A leucine on a helix of the target, a nuclear transport factor 2 family protein from Streptomyces, lay at the center of this binding site, amid a nonpolar patch edged by loops bearing charged residues.

Target sequence: MPKISAADVVEIHQVLGLFTHVMDNMELDALHLVVTEDVVIDPVGEGESDPEPIHGRETFRGLVALRTGAAADHHTLDPVVLVDEDGTVRARSRFLAVGPDGSVSNGEYRDVLRRTPEGWRISYRRAFHRKPLVVAPSAGLPSGAWGAHSGNVPTLS

Starting minibinder, 77 residues: GISLSDFLRFLEAFAENNPGFPVFREFADALRNGNVSDELLRRFFRSLRRQLKFFFGLSEDDLDDIERIIRRLVRSR

Predicted structure:
């Protein structure tokens, strides 16, 4: 079974956090520290008609650079690093995004990480908006929550 | 603000890496040639506003501001 070290996990957590700073502060010259050149950004919402993923760090950089006005601040929380049987390194995390009006969006990220000569980088990020479950106090976790993306991570170039 | 050359570079990168969004190639070509029709602008902004809203949750006012900036770049051609 492929292994990653505790130091690898710490570095991956650093990358996940740095993504938020780079994006929210528009520090786009640092984007190469967080994502691969061929990164795929896949913001899958709750619906089946979500738009196609965006390919390429320079494409994504350009989209972010078009932002004007106030934007949400994102906080990446509760990261869990996973290693598949084929050696693929993934991360699942939550996010809270605080809008300029104080509103809060709830979601999660599902990432693929690639080890590069310069360190760990996100090569794929899928974002979901979440609705908190309205459950009775004794209800369990939703069925299939961890299996939703097991083995279904897109193959990246 | 973003320069015309930077915006063209963005459009070309988008088009090259994202063939599922053909309006980006069409817009880049038209902007380079100085031949951006009102119909093409409408189709481009429909796509661009959708992506920006979906990826960043921008308000309609923010999207209008971005559109205004891009229209200025088109006129500067």
């Amino acid at each position: 079974m492929p292994k990653i070290s505790a130091a690898d996990v710490v570095e991956i957590h650093q990358v996940l956090g740095l993504f938020t700073h780079v994006m929210d502060n528009m520090e786009l010259d640092a984007l190469h520290l967080v994502v691969t050149e061929d990164v795929v950004i896949d913001p899958v919402g709750e619906g089946e008609s979500d738009p196609e993923p965006i390919h390429g760090r320079e494409t994504f950089r350009g989209l972010v650079a078009l932002r004007t006005g106030a934007a949400a601040d994102h906080h990446t929380l509760d990261p869990v690093v996973l290693v598949d049987e084929d050696g693929t390194v993934r991360a699942r995390s939550r996010f809270l995004a605080v809008g300029p009006d104080g509103s809060v969006s709830n979601g999660e990220y599902r990432d693929v990480l690639r080890r590069t000569p310069e360190g760990w980088r996100i090569s794929y990020r899928r974002a979901f908006h979440r609705k908190p479950l309205v459950v009775a106090p004794s209800a369990g976790l939703p069925s299939g929550a961890w299996g939703a993306h097991s083995g279904n991570v897109p193959t990246l170039s | 603000g973003i320069s015309l050359s930077d915006f063209l570079r963005f459009l070309e990168a988008f088009a090259e890496n994202n063939p599922g969004f053909p309006v980006f190639r069409e817009f880049a070509d038209a902007l380079r040639n100085g031949n951006v029709s009102d119909e093409l602008l409408r189709r481009f902004f429909r796509s661009l506003r959708r992506q920006l809203k979906f990826f960043f949750g921008l308000s309609e006012d923010d999207l209008d501001d971005i559109e205004r900036i891009i229209r200025r770049l088109v006129r500067s051609r």

All structures and binding outcomes here were computed, not measured.

That leucine, target L63, met F10 from the binder's first helix and L52, F55 and F56 from its third. Each design was compared with the parent sequence, the best found up to that point.

When F10M+F55S was modeled, the complex was greatly destabilized. Binder F55 had lain against target I41, P43, I54, F60 and L63, a patch that the small, polar serine only grazed. Binder M10 also lost target L63, so either substitution could have been responsible.

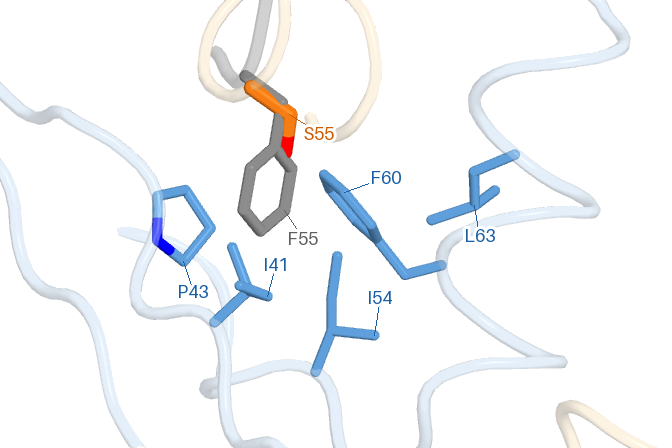
F55S beside target I41, P43, I54, F60 and L63, with the old side chain gray, the new one orange and target residues blue. In every panel, a dashed line is a polar contact in that particular model; some don't hold up in repeat predictions, and the text doesn't count them.

Predicted affinity after F10M+F14V+F55A stood far below that of the parent sequence. Methionine again lost target L63, valine lost target I54, and alanine kept only target P43. Removing three rings together probably left too little nonpolar surface buried.

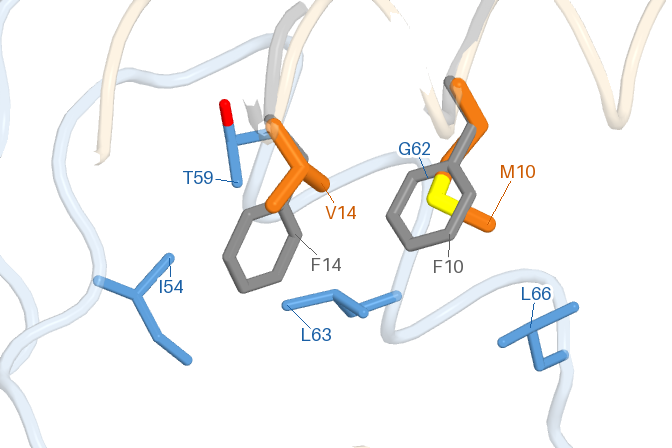
F10M+F14V with target I54, T59, G62, L63 and L66.

For L52F+F54H, the computed call was much worse. In the binder's third helix, F52 still met target L63, while the more polar H54 kept target P51 but lost G45. Crowding at 52 or poorer packing at 54 might have been the cause.

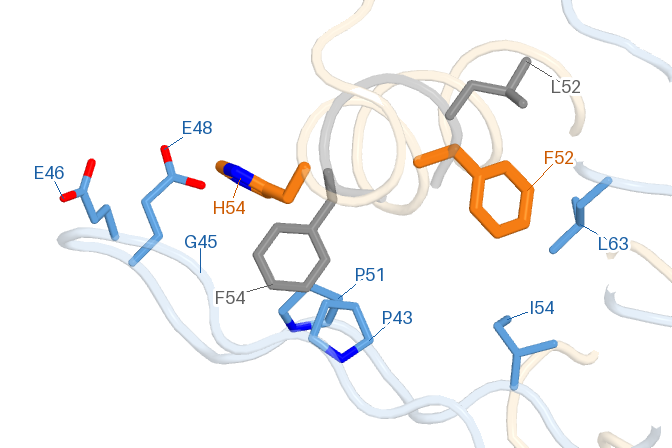
L52F+F54H with target G45, P51 and L63.

Binding after N18F+F21A+D62E was predicted to be far poorer than the parent's, and no reliable placement emerged. Binder loop residue N18 had hydrogen-bonded to target T59 and the H55 backbone, which a phenylalanine side chain cannot do. Binder F21 had covered target E52 and I54. Losing both loop anchors was a plausible explanation.

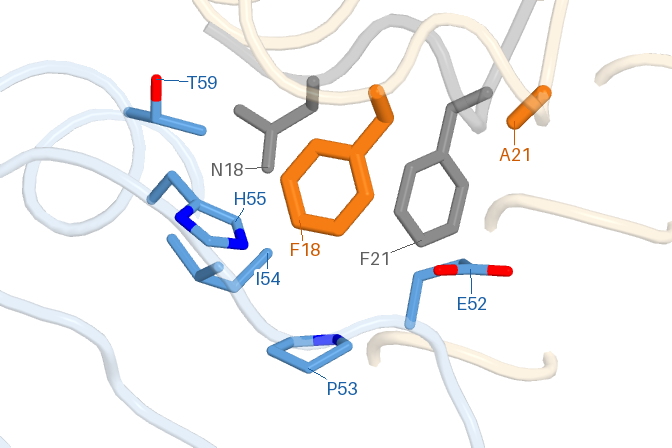
N18F+F21A with target E52, I54, H55 and T59.

Adding F10Y+F55M was expected to weaken binding. Flexible, nonpolar M55 reached the same target residues as the ring it replaced, whereas binder Y10 kept target G62 but lost L63 and L66. That cast suspicion on the tyrosine without isolating it.

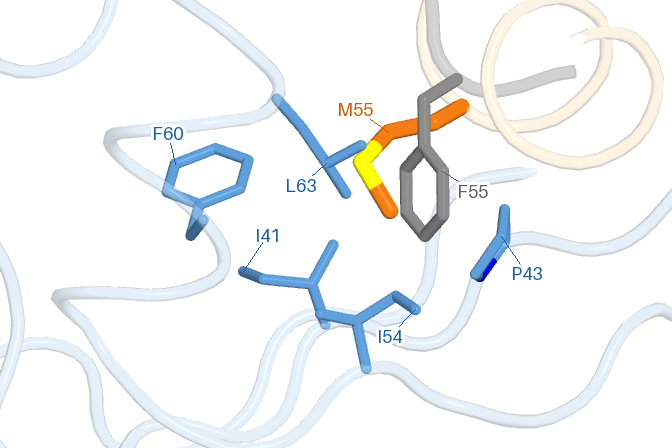
F55M with target I41, P43, I54, F60 and L63.

With N17M+F21I in the binder, predicted affinity fell sharply. Methionine preserved contact with target H55, but isoleucine lost target I54, and the backbone hydrogen bond between binder A13 and target T59 disappeared. These modest changes did not fully explain so large a drop.

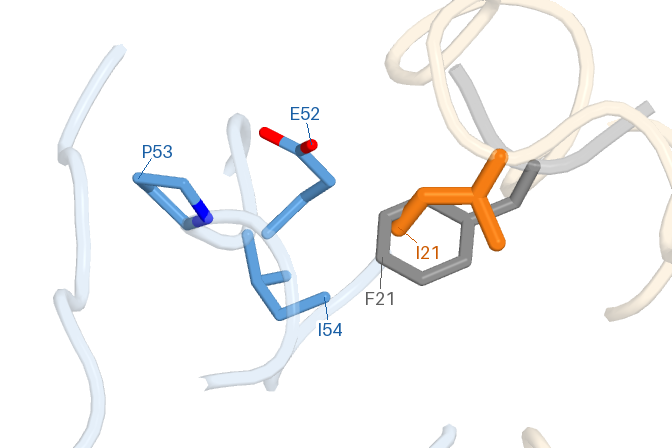
F21I with target E52, P53 and I54.

Modeling A13W+R50I gave a much less stable complex. Tryptophan rested on target E58, and position 13 no longer bonded to target T59. Isoleucine touched target P51 but gave up arginine's hydrogen bond to the target S49 backbone, along with a positive charge that may have suited this acidic loop.

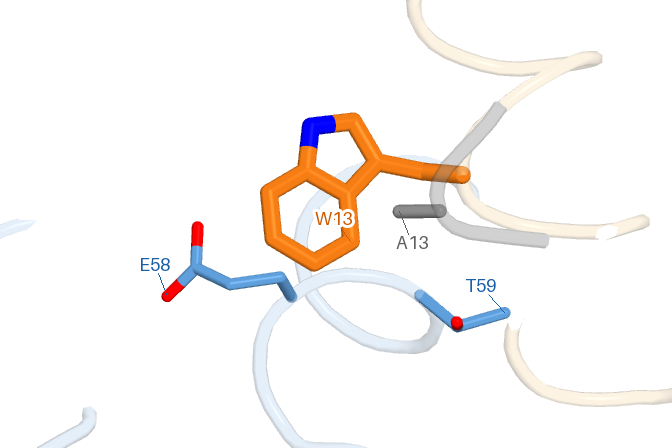
A13W with target E58 and T59.

Computed affinity after F55Y+F56W stood below the parent's. Tyrosine lost target I54 and L63, while tryptophan exchanged target L63 and R67 for M23. The enlarged side chains apparently fitted less well around the central leucine.

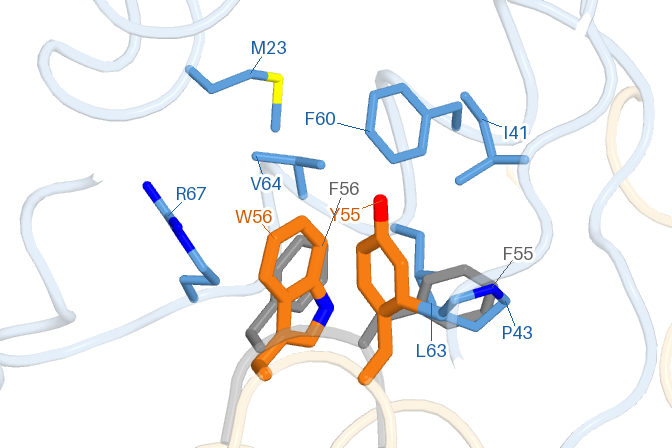
F55Y+F56W with target M23, I41, P43, F60, L63, V64 and R67.

For A13I+D61E+D62E, the predicted call was better. In the binder's fourth helix, D62 had only brushed the target. Glutamate, one methylene longer, hydrogen-bonded to target T68 and the backbones of T68 and G69. Binder I13 traded the bond to target T59 for packing against E58, and position 61 still made no lasting contact. The extra reach at 62 probably helped, though it was not tested alone. All three substitutions entered the parent sequence.

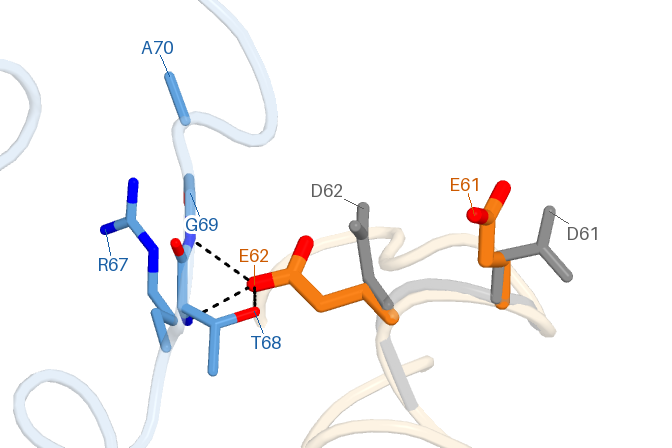
D61E+D62E with target R67, T68, G69 and A70.

Modeled binding after F14V+Q51N+F55S was worse than that of the new parent. Valine kept target T59 but lost I54 and L63, and serine largely withdrew from the nonpolar patch. Binder position 51 remained marginal, so lost packing seemed the likelier cause.

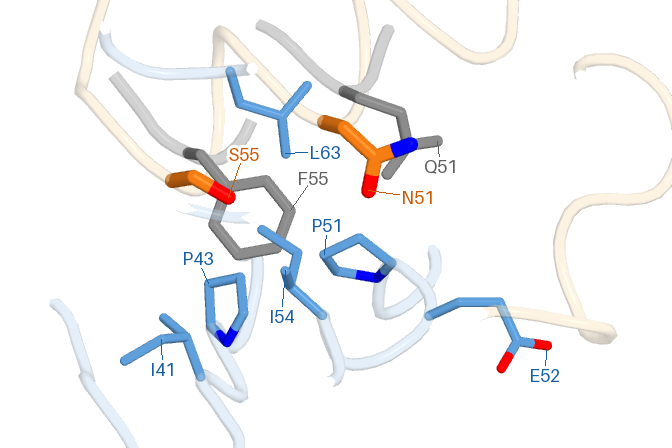
Q51N+F55S with target P43, P51, E52, I54 and L63.

Adding F10M+F56S was predicted to make binding far weaker. Binder F56 had pressed against target F60, L63, V64 and R67, and serine held none of them. Methionine also let go of target L63, probably compounding the loss at the center.

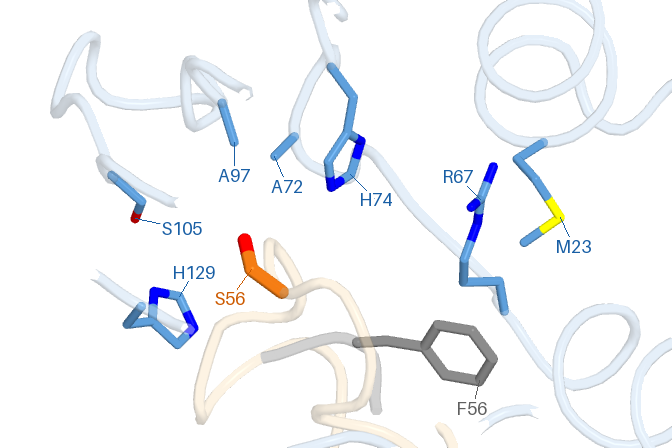
F56S with target M23, R67, A72 and H74.

When I13Q+L48V went into the binder, computed affinity dropped steeply. Glutamine still lay against target E58, but the shorter valine scarcely reached target L66. That gap, and valine's lower preference for helices, may have mattered.

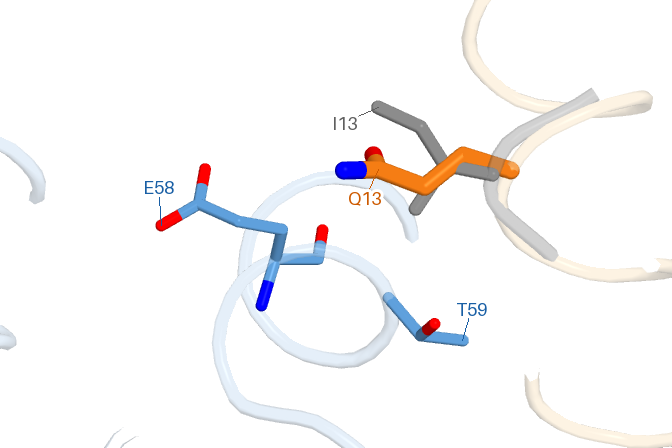
I13Q with target E58 and T59.

When F14L+L52V+F54H was modeled, the complex was strongly destabilized, with no dependable binding arrangement. In the parent, binder F14 and L52 had both met target L63, and binder F54 had covered target P43, V44 and P51. Shrinking all three may have undermined the binding face.

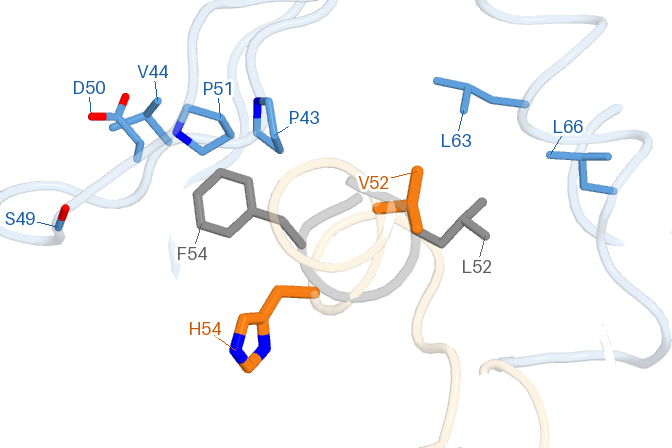
L52V+F54H, laid onto the earlier design's pose, with target P43, V44, P51, L63 and L66.

Expected affinity after F7Y+F54M was lower than the parent's. Tyrosine in the binder's first helix preserved contact with target L66, while methionine kept target P43 and P51 but lost V44. A flat ring perhaps suited this proline-containing loop better.

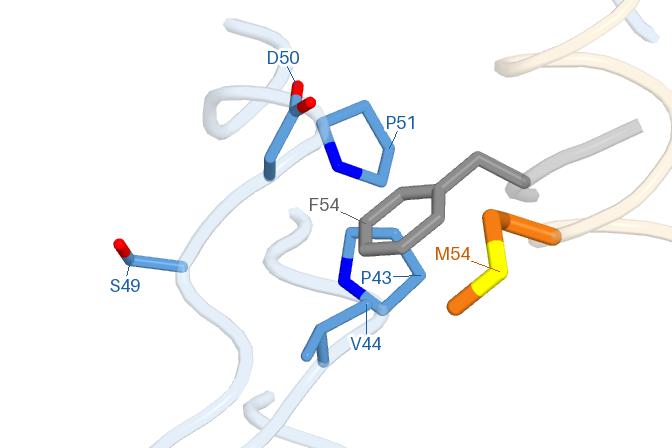
F54M with target P43, V44 and P51.

For F14N+I66F, the modeled call was far worse, and the binder's position was uncertain. Polar asparagine replaced a ring that had rested on target I54, T59 and L63, a likely penalty. Binder I66 had only skimmed the target, though added bulk there could have disturbed the fourth helix.

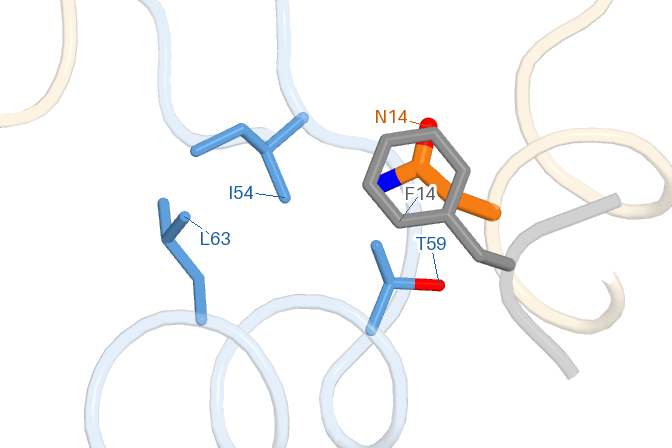
F14N with target I54, T59 and L63.

Predicted binding after R50K+F56M was about on par with that of the parent sequence, which was retained. Lysine preserved the positive charge and the contact with target P51. Methionine lost target F60 and L63 but held V64 and R67, and binder F54 gained target E48, perhaps compensating.

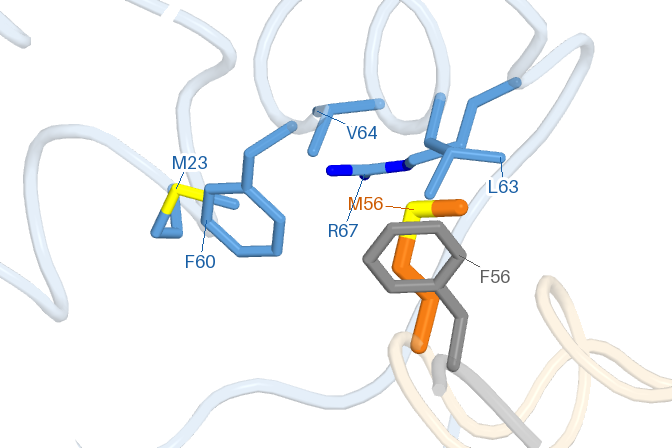
F56M with target F60, L63, V64 and R67.

Adding F55A+L58F was expected to tighten binding. Alanine kept only target P43, while binder loop residue F58 lay against target R67, as leucine had. Elsewhere, binder R50 gained a salt bridge to target E48, and binder Q51 hydrogen-bonded to the target E52 backbone and settled on I54, which binder F14 and F21 released. The ring at 58 may have suited arginine's flat, charged group, and alanine may have let the third helix shift. Neither was isolated, and F55A had fared badly alongside F10M+F14V. Both substitutions were kept.

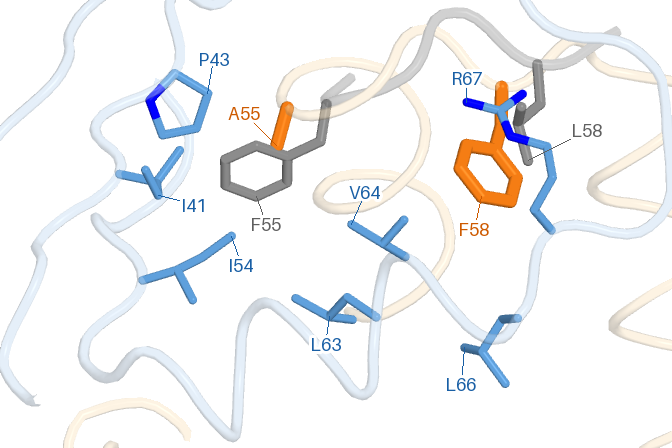
F55A+L58F with target P43, I54, L63 and R67.

The best design overall, predicted to bind better than the start, carried A13I+F55A+L58F+D61E+D62E and had a confidently modeled interface.

Final sequence: GISLSDFLRFLEIFAENNPGFPVFREFADALRNGNVSDELLRRFFRSLRRQLKFAFGFSEEELDDIERIIRRLVRSR

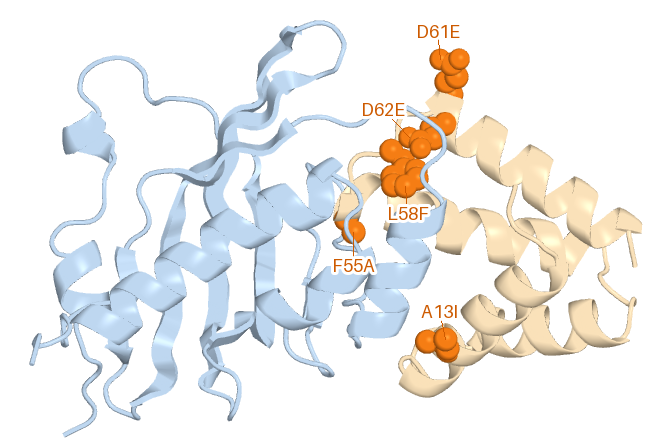
The final complex, with the target pale blue, the binder pale orange and side chains that differ from the start as orange spheres.

The predictions favored a nonpolar binder face over target L63 and L66, built from phenylalanines at 10, 14 and 56 and leucines at 48 and 52. Methionine at 56 was tolerated alongside R50K. They also favored binder F54 against the target's P51 loop and binder I13 against target E58. Binder position 55 could be small, at least with F58 present and the other rings intact.

Around the rim, the favored design paired binder N18 with target H55 and T59, a positive residue at 50 with the acidic loop, binder Q51 with the target E52 backbone, and binder F58 and E62 with the target's R67 to G69 stretch. The predictions disfavored combinations that shrank or added polarity to binder positions 10, 14 or 54, put serine at 55 or 56, or enlarged both of those rings. Because substitutions always came in groups, each single-position preference remained an inference.